Target: FMN reductase from Pseudomonadota.

Target sequence: MSSALKVVALVGSPTSSATSRTLLLVRHLLEELRERINISVELVELAPIARSLGQALQRSEVEPQVERALATIESAQLLVAAAPVYRGSYPGLFKHLIDFIGLDALVDTPVLLAATGGSERHALVIDHQLRPLFSFLQAHTLPIGVYATPADFDGDRINSAALQARIQLAAERAAGHVAHVAAALPAPLRRIA

Starting minibinder, 82 residues: NKGLSPKERKEQEEIEKEKAKLKKIYNKLSDKVEKIIKKIPGKEEKRIGKWLLRAARASVRAGDFDKYLPFIGQFLKAFVLN

Computed backbone of the complex, before any changes:
């Protein structure tokens, strides 16, 4: 396949902020992925749809903008799923969005997990909260995840060698997994004439 | 109709009708691709094909019709070439 890999980046912050650290972390991850593989990015932000999502008790009730977000997530060839830590976990509205994802929609989909929190003590949110959620959906969660705190940034720049190295490793491992899956894809169409 | 003129509302209605027609066409095509995928002899290749078809169908639901055709074309190329 010579087409770009469709990456969907889910930014699970339920409220808008010009200084969103979750969005900033996702942007850095996407930059490192672009250095390694040809990607096409669809950004899905929870904040603009949060109130509309919160009004629905089941997927059939969602407004078109929420349905589009769900379908976009379900179309990912690689999903970057990032959320801020709320009360030691992902936000409730993040879970609500994922509750509407089709039960088979993310089977075998590679997922790179990321989270942002106020302190290092919440770093295990990735393995203890996010990974089980996507593993239940039978997604292929990459073993690596990326956790960041505000101290890791200086404005929009990463000001932590440890975080920078982790982001690079995560992008390398995601690119390696995608390359491995691509090796099983069919050869290009040959001209019959 | 928030902020749309009567002319703009009519134009939007025609766009939605065309999208619905395109979705029906793409769904029928994806059903044919699904039958081809079921005939793939390798288990790993079949699993990857099913995964890619699910992602492609979701792209149509998301309104990404121009991205959907390359996926379908790549699957058809693979099975023509064996």

Every structure and binding effect described here was computed, and none was measured.

## Design 1: p.Gln74Ile + p.Leu81Ile

The starting sequence served as the first parent. Both swaps lay in binder helix 3, where Gln74 grazed target Ser2 and Ser3 and Leu81 made no lasting contact. The pair was predicted to be neutral, and the parent was kept. Ile74 rested against target Ile192 while Ile81 stayed out of the interface, so the added hydrophobic contact apparently brought no net gain.

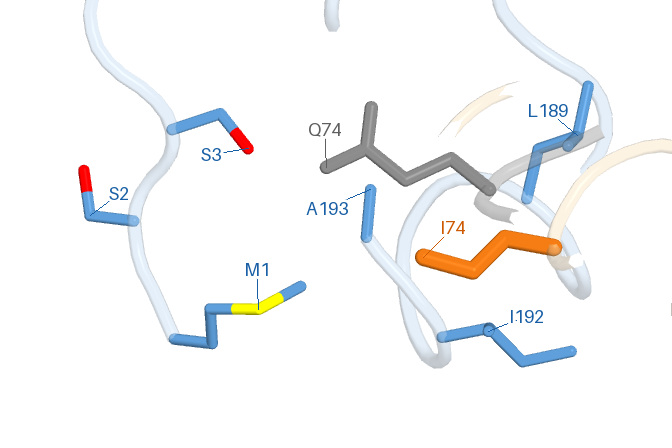
The p.Gln74Ile swap, with the old side chain gray, the new one orange, and target residues including Ser2, Ser3 and Ile192 blue. In every panel, a dashed line is a polar contact in that particular model; the text counts only contacts that most of the models share.

## Design 2: p.Glu45Asp

Glu45, in binder helix 2, only brushed target Ala184. Computed binding went down when it was shortened to aspartate, and the swap was dropped. The variant could not be placed reliably on the target. With the charge unchanged and the original contact so faint, the contacts did not explain the loss.

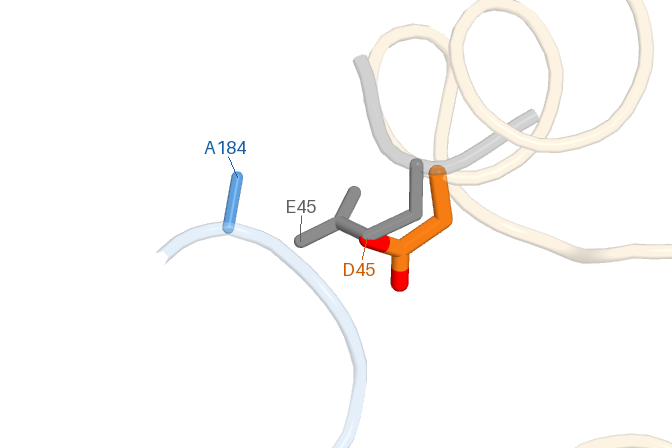
The p.Glu45Asp swap beside target Ala184.

## Design 3: p.Ala55Glu + p.Ala78Val

Ala55 in binder helix 2 lay against target Ser75, whereas Ala78 in helix 3 had no steady partner. Predicted affinity was far lower, so the parent stayed. No dependable pose emerged. A carboxylate may have been poorly suited to the backbone carbonyls around target Ser75, although its effect could not be separated from that of the valine.

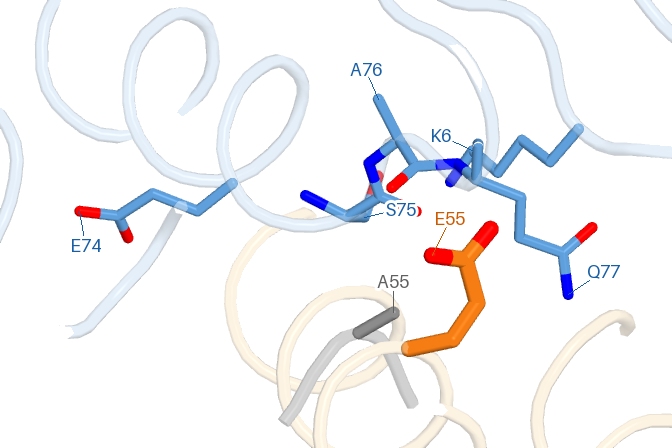
The p.Ala55Glu swap laid onto the parent's pose, with target Lys6, Glu74, Ser75, Ala76 and Gln77.

## Design 4: p.Arg54Pro + p.Ala55Glu

In binder helix 2, Arg54 hydrogen-bonded to the backbone of target Asp104 and Val107, and its neighbor Ala55 touched target Ser75. These swaps were predicted to impair binding severely and were discarded. The bound arrangement was uncertain. Proline cannot supply arginine's hydrogen bonds and tends to break helices, while Glu55 was shared with the previous design, so either swap could have done the damage.

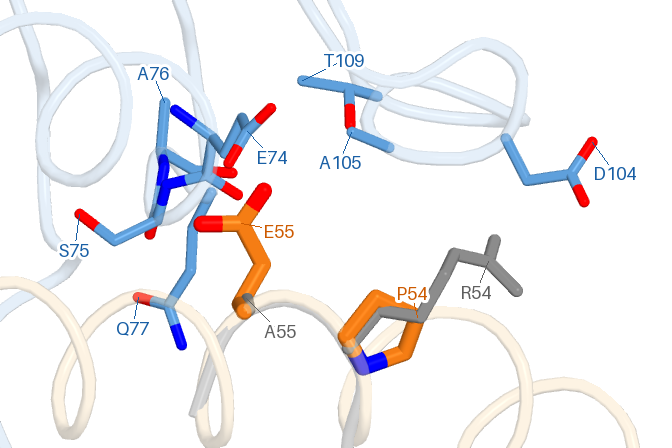
The p.Arg54Pro + p.Ala55Glu swaps overlaid on the parent's pose, near target Ser75, Asp104 and Ala105.

## Design 5: p.Ala55Lys

Binder Ala55, whose methyl group sat against target Ser75, was exchanged for a long, positively charged side chain. Computed binding went up sharply, and this design became the parent.

Lys55 hydrogen-bonded to the backbone of target Glu74, Ala76 and Ala105, and also to Thr109, while lying along Ser75, Ala76 and Thr109. A target helix ends here, and such ends expose carbonyl oxygens that welcome a positive hydrogen-bond donor. Lysine probably reached acceptors that alanine had left unused.

Elsewhere, binder Trp51 traded its hydrogen bond to target Thr109 for one to the Val107 backbone and lost touch with Pro110. Binder Lys67 gained a hydrogen bond to target Ser40, and binder Ile48 left target Val181.

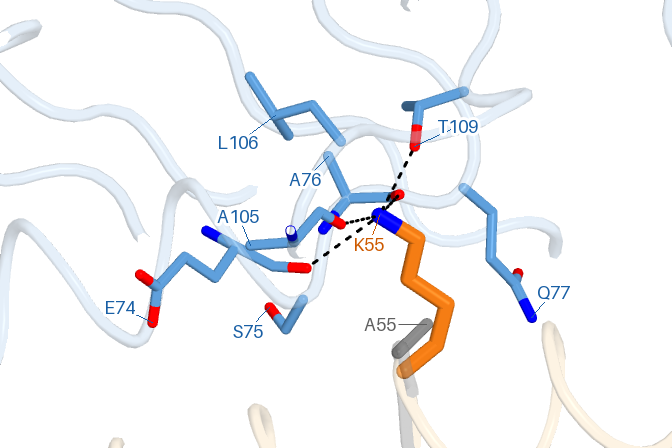
The p.Ala55Lys swap among target Glu74, Ser75, Ala76, Ala105 and Thr109.

## Design 6: p.Ala58His + p.Ala62Gln

These alanines in binder helix 2 faced a target helix, Ala58 meeting its Glu74 and Ser75, and Ala62 its Ala71 and Thr72. Enlarging both was predicted to be strongly deleterious, and neither swap was kept. No trustworthy complex was obtained. The helices probably approached too closely to accommodate one or both larger side chains.

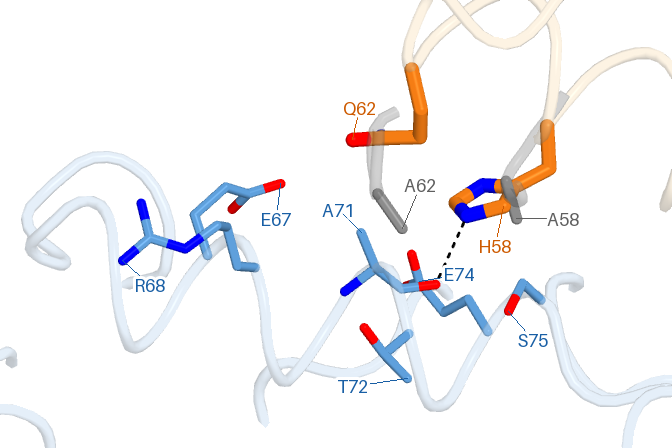
The p.Ala58His + p.Ala62Gln swaps opposite target Ala71, Thr72, Glu74 and Ser75.

## Design 7: p.Pro41Trp + p.Glu45Trp

Pro41, in a binder loop, grazed target Ile192, and Glu45 in helix 2 had no persistent contact in this parent. With tryptophan at both positions, predicted affinity was much lower, and the parent was retained. Trp41 leaned on target Pro186, Trp45 covered target Ala184, Leu185 and Pro186, and the binder shifted. Fitting these bulky rings may have disturbed the rest of the interface, or losing proline may have altered the loop.

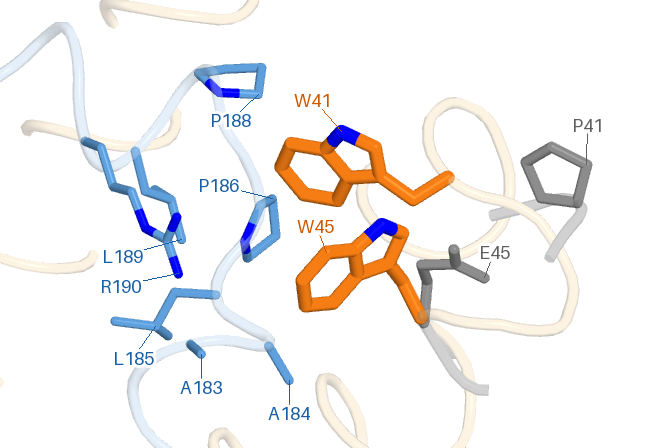
The p.Pro41Trp + p.Glu45Trp swaps beside target Ala184, Leu185 and Pro186.

## Design 8: p.Ala58Gly

This swap removed the methyl group that binder Ala58 held against target Glu74 and Ser75. Computed binding went down steeply, so alanine stayed. Gly58 made only glancing contact with target Ala71 and Ser75. New hydrogen bonds from binder Trp51 and Arg54 to the backbone of target Asp108 and Val107, respectively, did not compensate. Glycine likely cost both packing and helix stability, which, together with design 6, suggested a space sized for alanine.

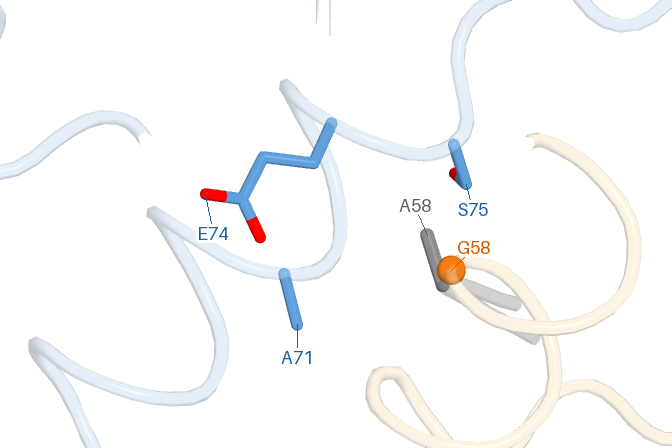
The p.Ala58Gly swap with target Ala71, Glu74 and Ser75.

## Design 9: p.Lys55Asp

Binder Lys55 donated hydrogen bonds to target Thr109 and the backbone of Glu74, Ala76 and Ala105. Reversing its charge was predicted to impair binding greatly, and lysine was retained. The aspartate variant had no well-defined pose. A short, negative side chain could not donate those bonds and probably repelled the carbonyl oxygens, a reading that also fitted both Glu55 designs.

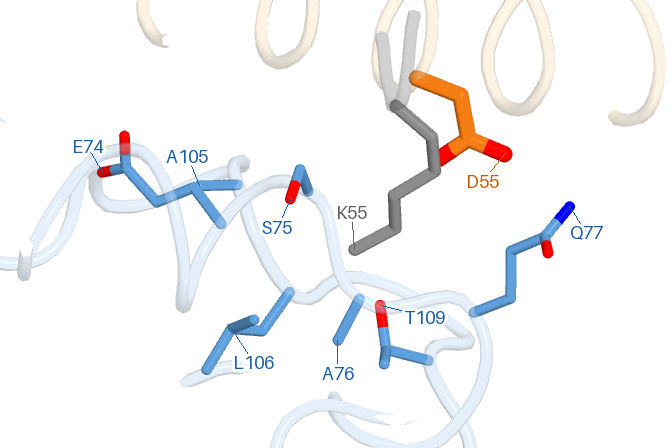
The p.Lys55Asp swap among target Glu74, Ser75, Ala76, Ala105 and Thr109.

## Design 10: p.Arg61Asp

Arg61 in binder helix 2 formed a salt bridge with target Glu74 but also lay near the like charge of target Arg59. Predicted affinity was lower with aspartate, and the swap was set aside. Asp61 merely skimmed target Ala71. Losing the bridge seemed to outweigh any relief from repulsion between the arginines.

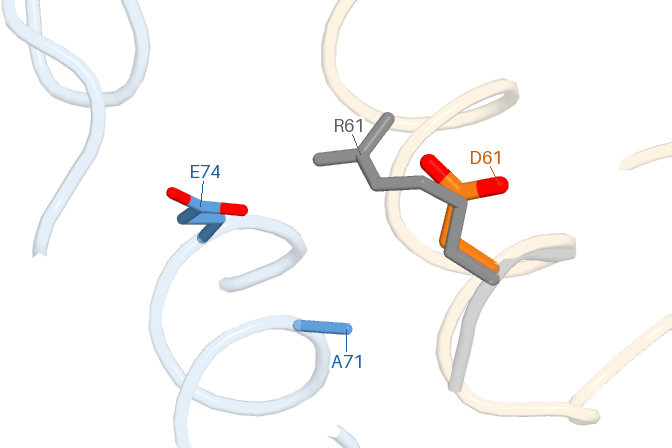
The p.Arg61Asp swap near target Ala71 and Glu74.

## Design 11: p.Arg47Asn + p.Asp64Glu

Arg47 in binder helix 2 made a salt bridge with target Asp108. Asp64, in a binder loop, paired with target Lys6 while sitting near negatively charged target Glu42. The combination was predicted to be deleterious and was not carried forward.

Asn47 had no stable contact, whereas Glu64 kept both the attraction and the repulsion. Hydrogen bonds from binder Ser59 to target Lys6 and from binder Lys67 to target Ser40 disappeared. The missing Arg47 bridge was a plausible cause, though it was not tested alone.

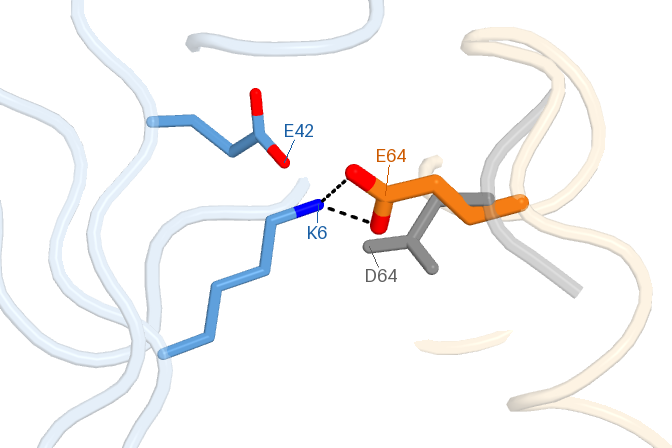
The p.Asp64Glu swap with target Lys6 and Glu42.

## Design 12: p.Gly63Glu

Gly63, in the loop between binder helices 2 and 3, had no regular contact with the target. Glutamate here was predicted to improve binding, and the design became the parent, carrying Lys55 and Glu63.

Glu63 lightly touched target Arg68. The pose moved, bringing binder Phe71 against target Gln77 and breaking the hydrogen bond between binder Lys67 and target Ser40. Attraction to the arginine or the altered seating may have helped, but no salt bridge was seen at Glu63.

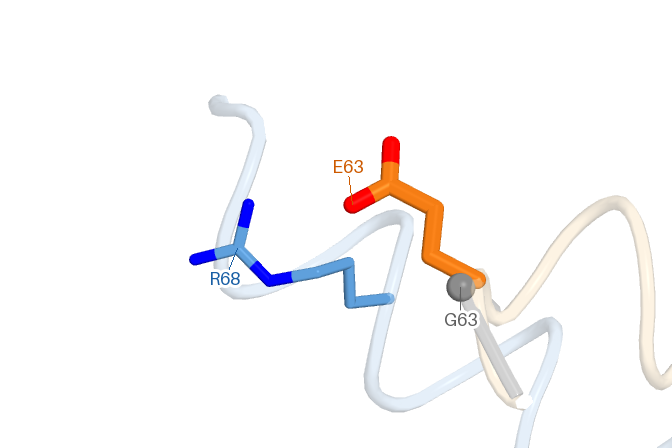
The p.Gly63Glu swap beside target Arg68.

## Design 13: p.Trp51Tyr + p.Phe71Met

Trp51 in binder helix 2 lay across target Gln77, Asp108 and Thr109, hydrogen-bonding to Thr109 and the backbone of Val107 and Asp108. Phe71 in binder helix 3 also met target Gln77. Computed binding was essentially unchanged, and the parent stayed.

Tyr51 retained only the packing against target Asp108, Met71 still reached target Gln77, and binder Lys67 came away from target Lys6. Other large side chains seemed acceptable here, although the contacts did not explain why losing the hydrogen bonds cost so little.

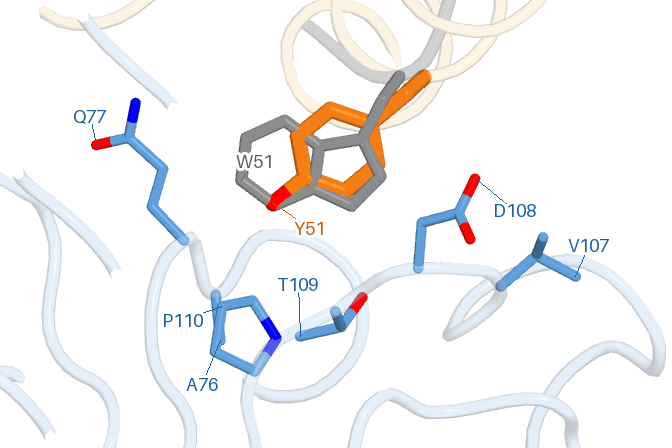
The p.Trp51Tyr swap with target Gln77, Val107, Asp108 and Thr109.

## Design 14: p.Arg47Gly + p.Lys55Leu

Binder Arg47 paired with target Asp108, and binder Lys55 was hydrogen-bonded to target Glu74, Ala76, Ala105 and Thr109. Predicted affinity was far lower after both were replaced, and the design was dropped. No convincing pose was found. Leucine offered bulk without a side-chain donor, while glycine removed the salt bridge and may have loosened helix 2. Their separate costs were unresolved.

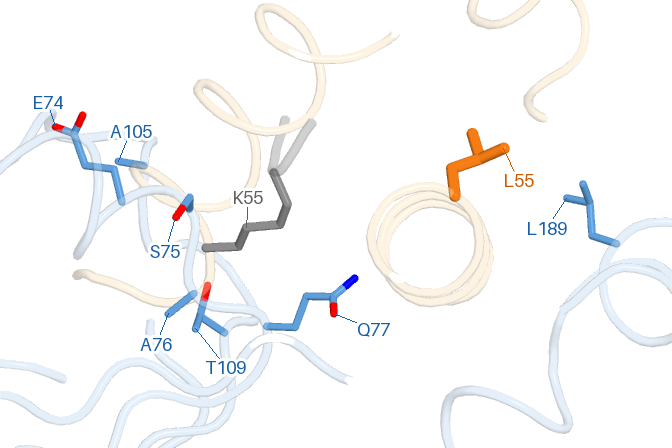
The p.Lys55Leu swap laid onto the parent's pose, with target Glu74, Ser75, Ala76, Ala105 and Thr109.

## Design 15: p.Arg54His + p.Arg61Leu

Binder Arg54 hydrogen-bonded to the backbone of target Asp104 and rested on Ala105, while binder Arg61 bridged to target Glu74. The swaps were predicted to be highly deleterious, so both arginines stayed.

His54 scarcely reached target Asp104, and Leu61 only grazed target Ala71. As the binder shifted, its Gln74 and Phe79 lost contact with target Ile192 and Leu189, respectively. The shorter replacements probably lacked the reach and charge for these polar partners, though neither could be blamed alone.

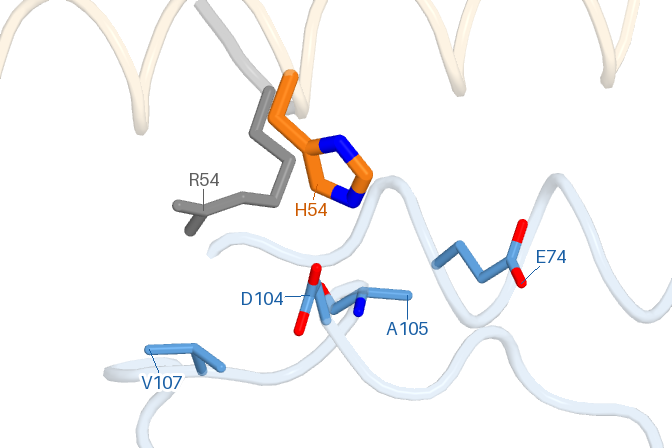
The p.Arg54His swap near target Glu74, Asp104, Ala105 and Val107.

## Design 16: p.Ala62Thr

Ala62, at the end of binder helix 2, nestled against target Ala71 and Thr72. Computed binding went down markedly with threonine, and the parent was kept.

Thr62 touched the same residues, but the pose changed. Binder Trp51, Arg54 and Ala58 lost their packing against target Thr109, Ala105 and Glu74, respectively, while binder Arg47 gained packing against target Asp108. The branched side chain probably acted as a wedge, consistent with the crowding suspected in design 6.

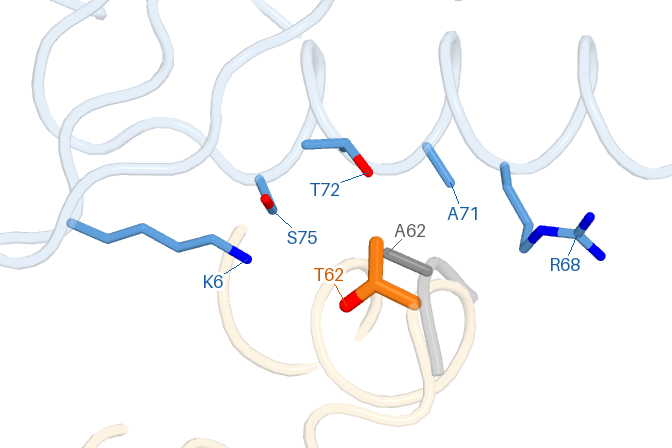
The p.Ala62Thr swap with target Arg68, Ala71, Thr72 and Ser75.

## Design 17: p.Asp64Asn + p.Pro70Ser

Binder loop residue Asp64 formed a salt bridge with target Lys6, close to the like charge of target Glu42. Pro70 in binder helix 3 brushed target Ser3. The pair was predicted to be beneficial, and both swaps were carried forward.

Asn64 gave up the bridge and hydrogen-bonded to target Glu42, while Ser70 lightly touched target Ser3 and Lys6. In the adjusted pose, binder Arg54 packed against target Asp104, and binder Lys67 gained packing and a hydrogen bond with target Ser75. Binder Trp51 and Ala78 lost their packing against target Thr109 and Pro188, respectively. Turning a repulsion into a hydrogen bond may have helped, as may removing a proline from helix 3, but neither swap was isolated.

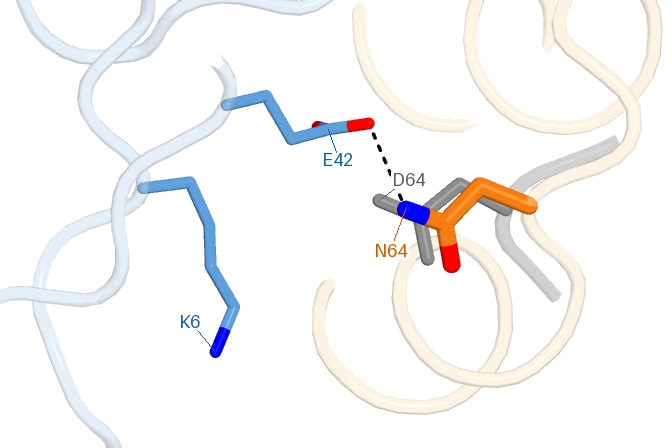
The p.Asp64Asn swap with target Lys6 and Glu42.

## Final design and target preferences

Design 17 ranked best overall. It carried p.Ala55Lys + p.Gly63Glu + p.Asp64Asn + p.Pro70Ser, its modelled interface was confident, and its predicted affinity was far higher than that of the start.

Final sequence: NKGLSPKERKEQEEIEKEKAKLKKIYNKLSDKVEKIIKKIPGKEEKRIGKWLLRKARASVRAENFDKYLSFIGQFLKAFVLN

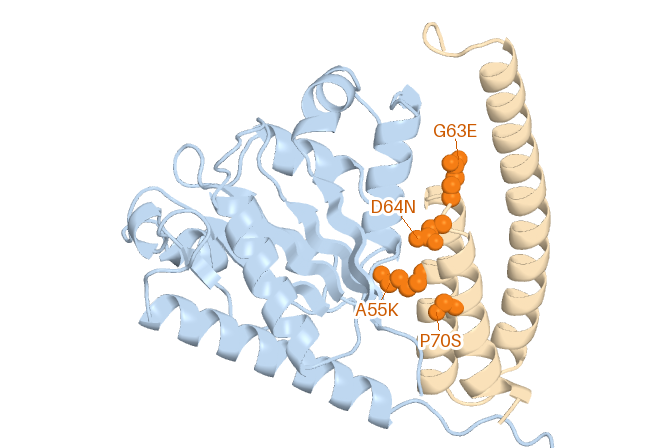
The whole final complex, with the target pale blue, the binder pale orange, and side chains that differ from the start as orange spheres.

The predictions favored an interface carried by binder helix 2. The clearest preference was for lysine at position 55, a long, positive donor reaching the backbone of target Glu74, Ala76 and Ala105. Alanines at binder positions 58 and 62 suited the close approach to the target helix. Arginine was favored at binder position 61, opposite target Glu74, and probably at 47 and 54, opposite target Asp108 and Asp104, although those two were changed only alongside other swaps.

In the following binder loop, the predictions favored Glu63 near target Arg68 and neutral Asn64 near target Glu42, the latter together with Ser70 in helix 3. Binder positions 51 and 71 tolerated tyrosine and methionine together. The changes to avoid were acidic residues at 55 or 61, aspartate at 45, glycine at 58 and threonine at 62. Paired swaps also argued against leucine at 55, proline at 54, added bulk at 58, and tryptophans at 41 and 45.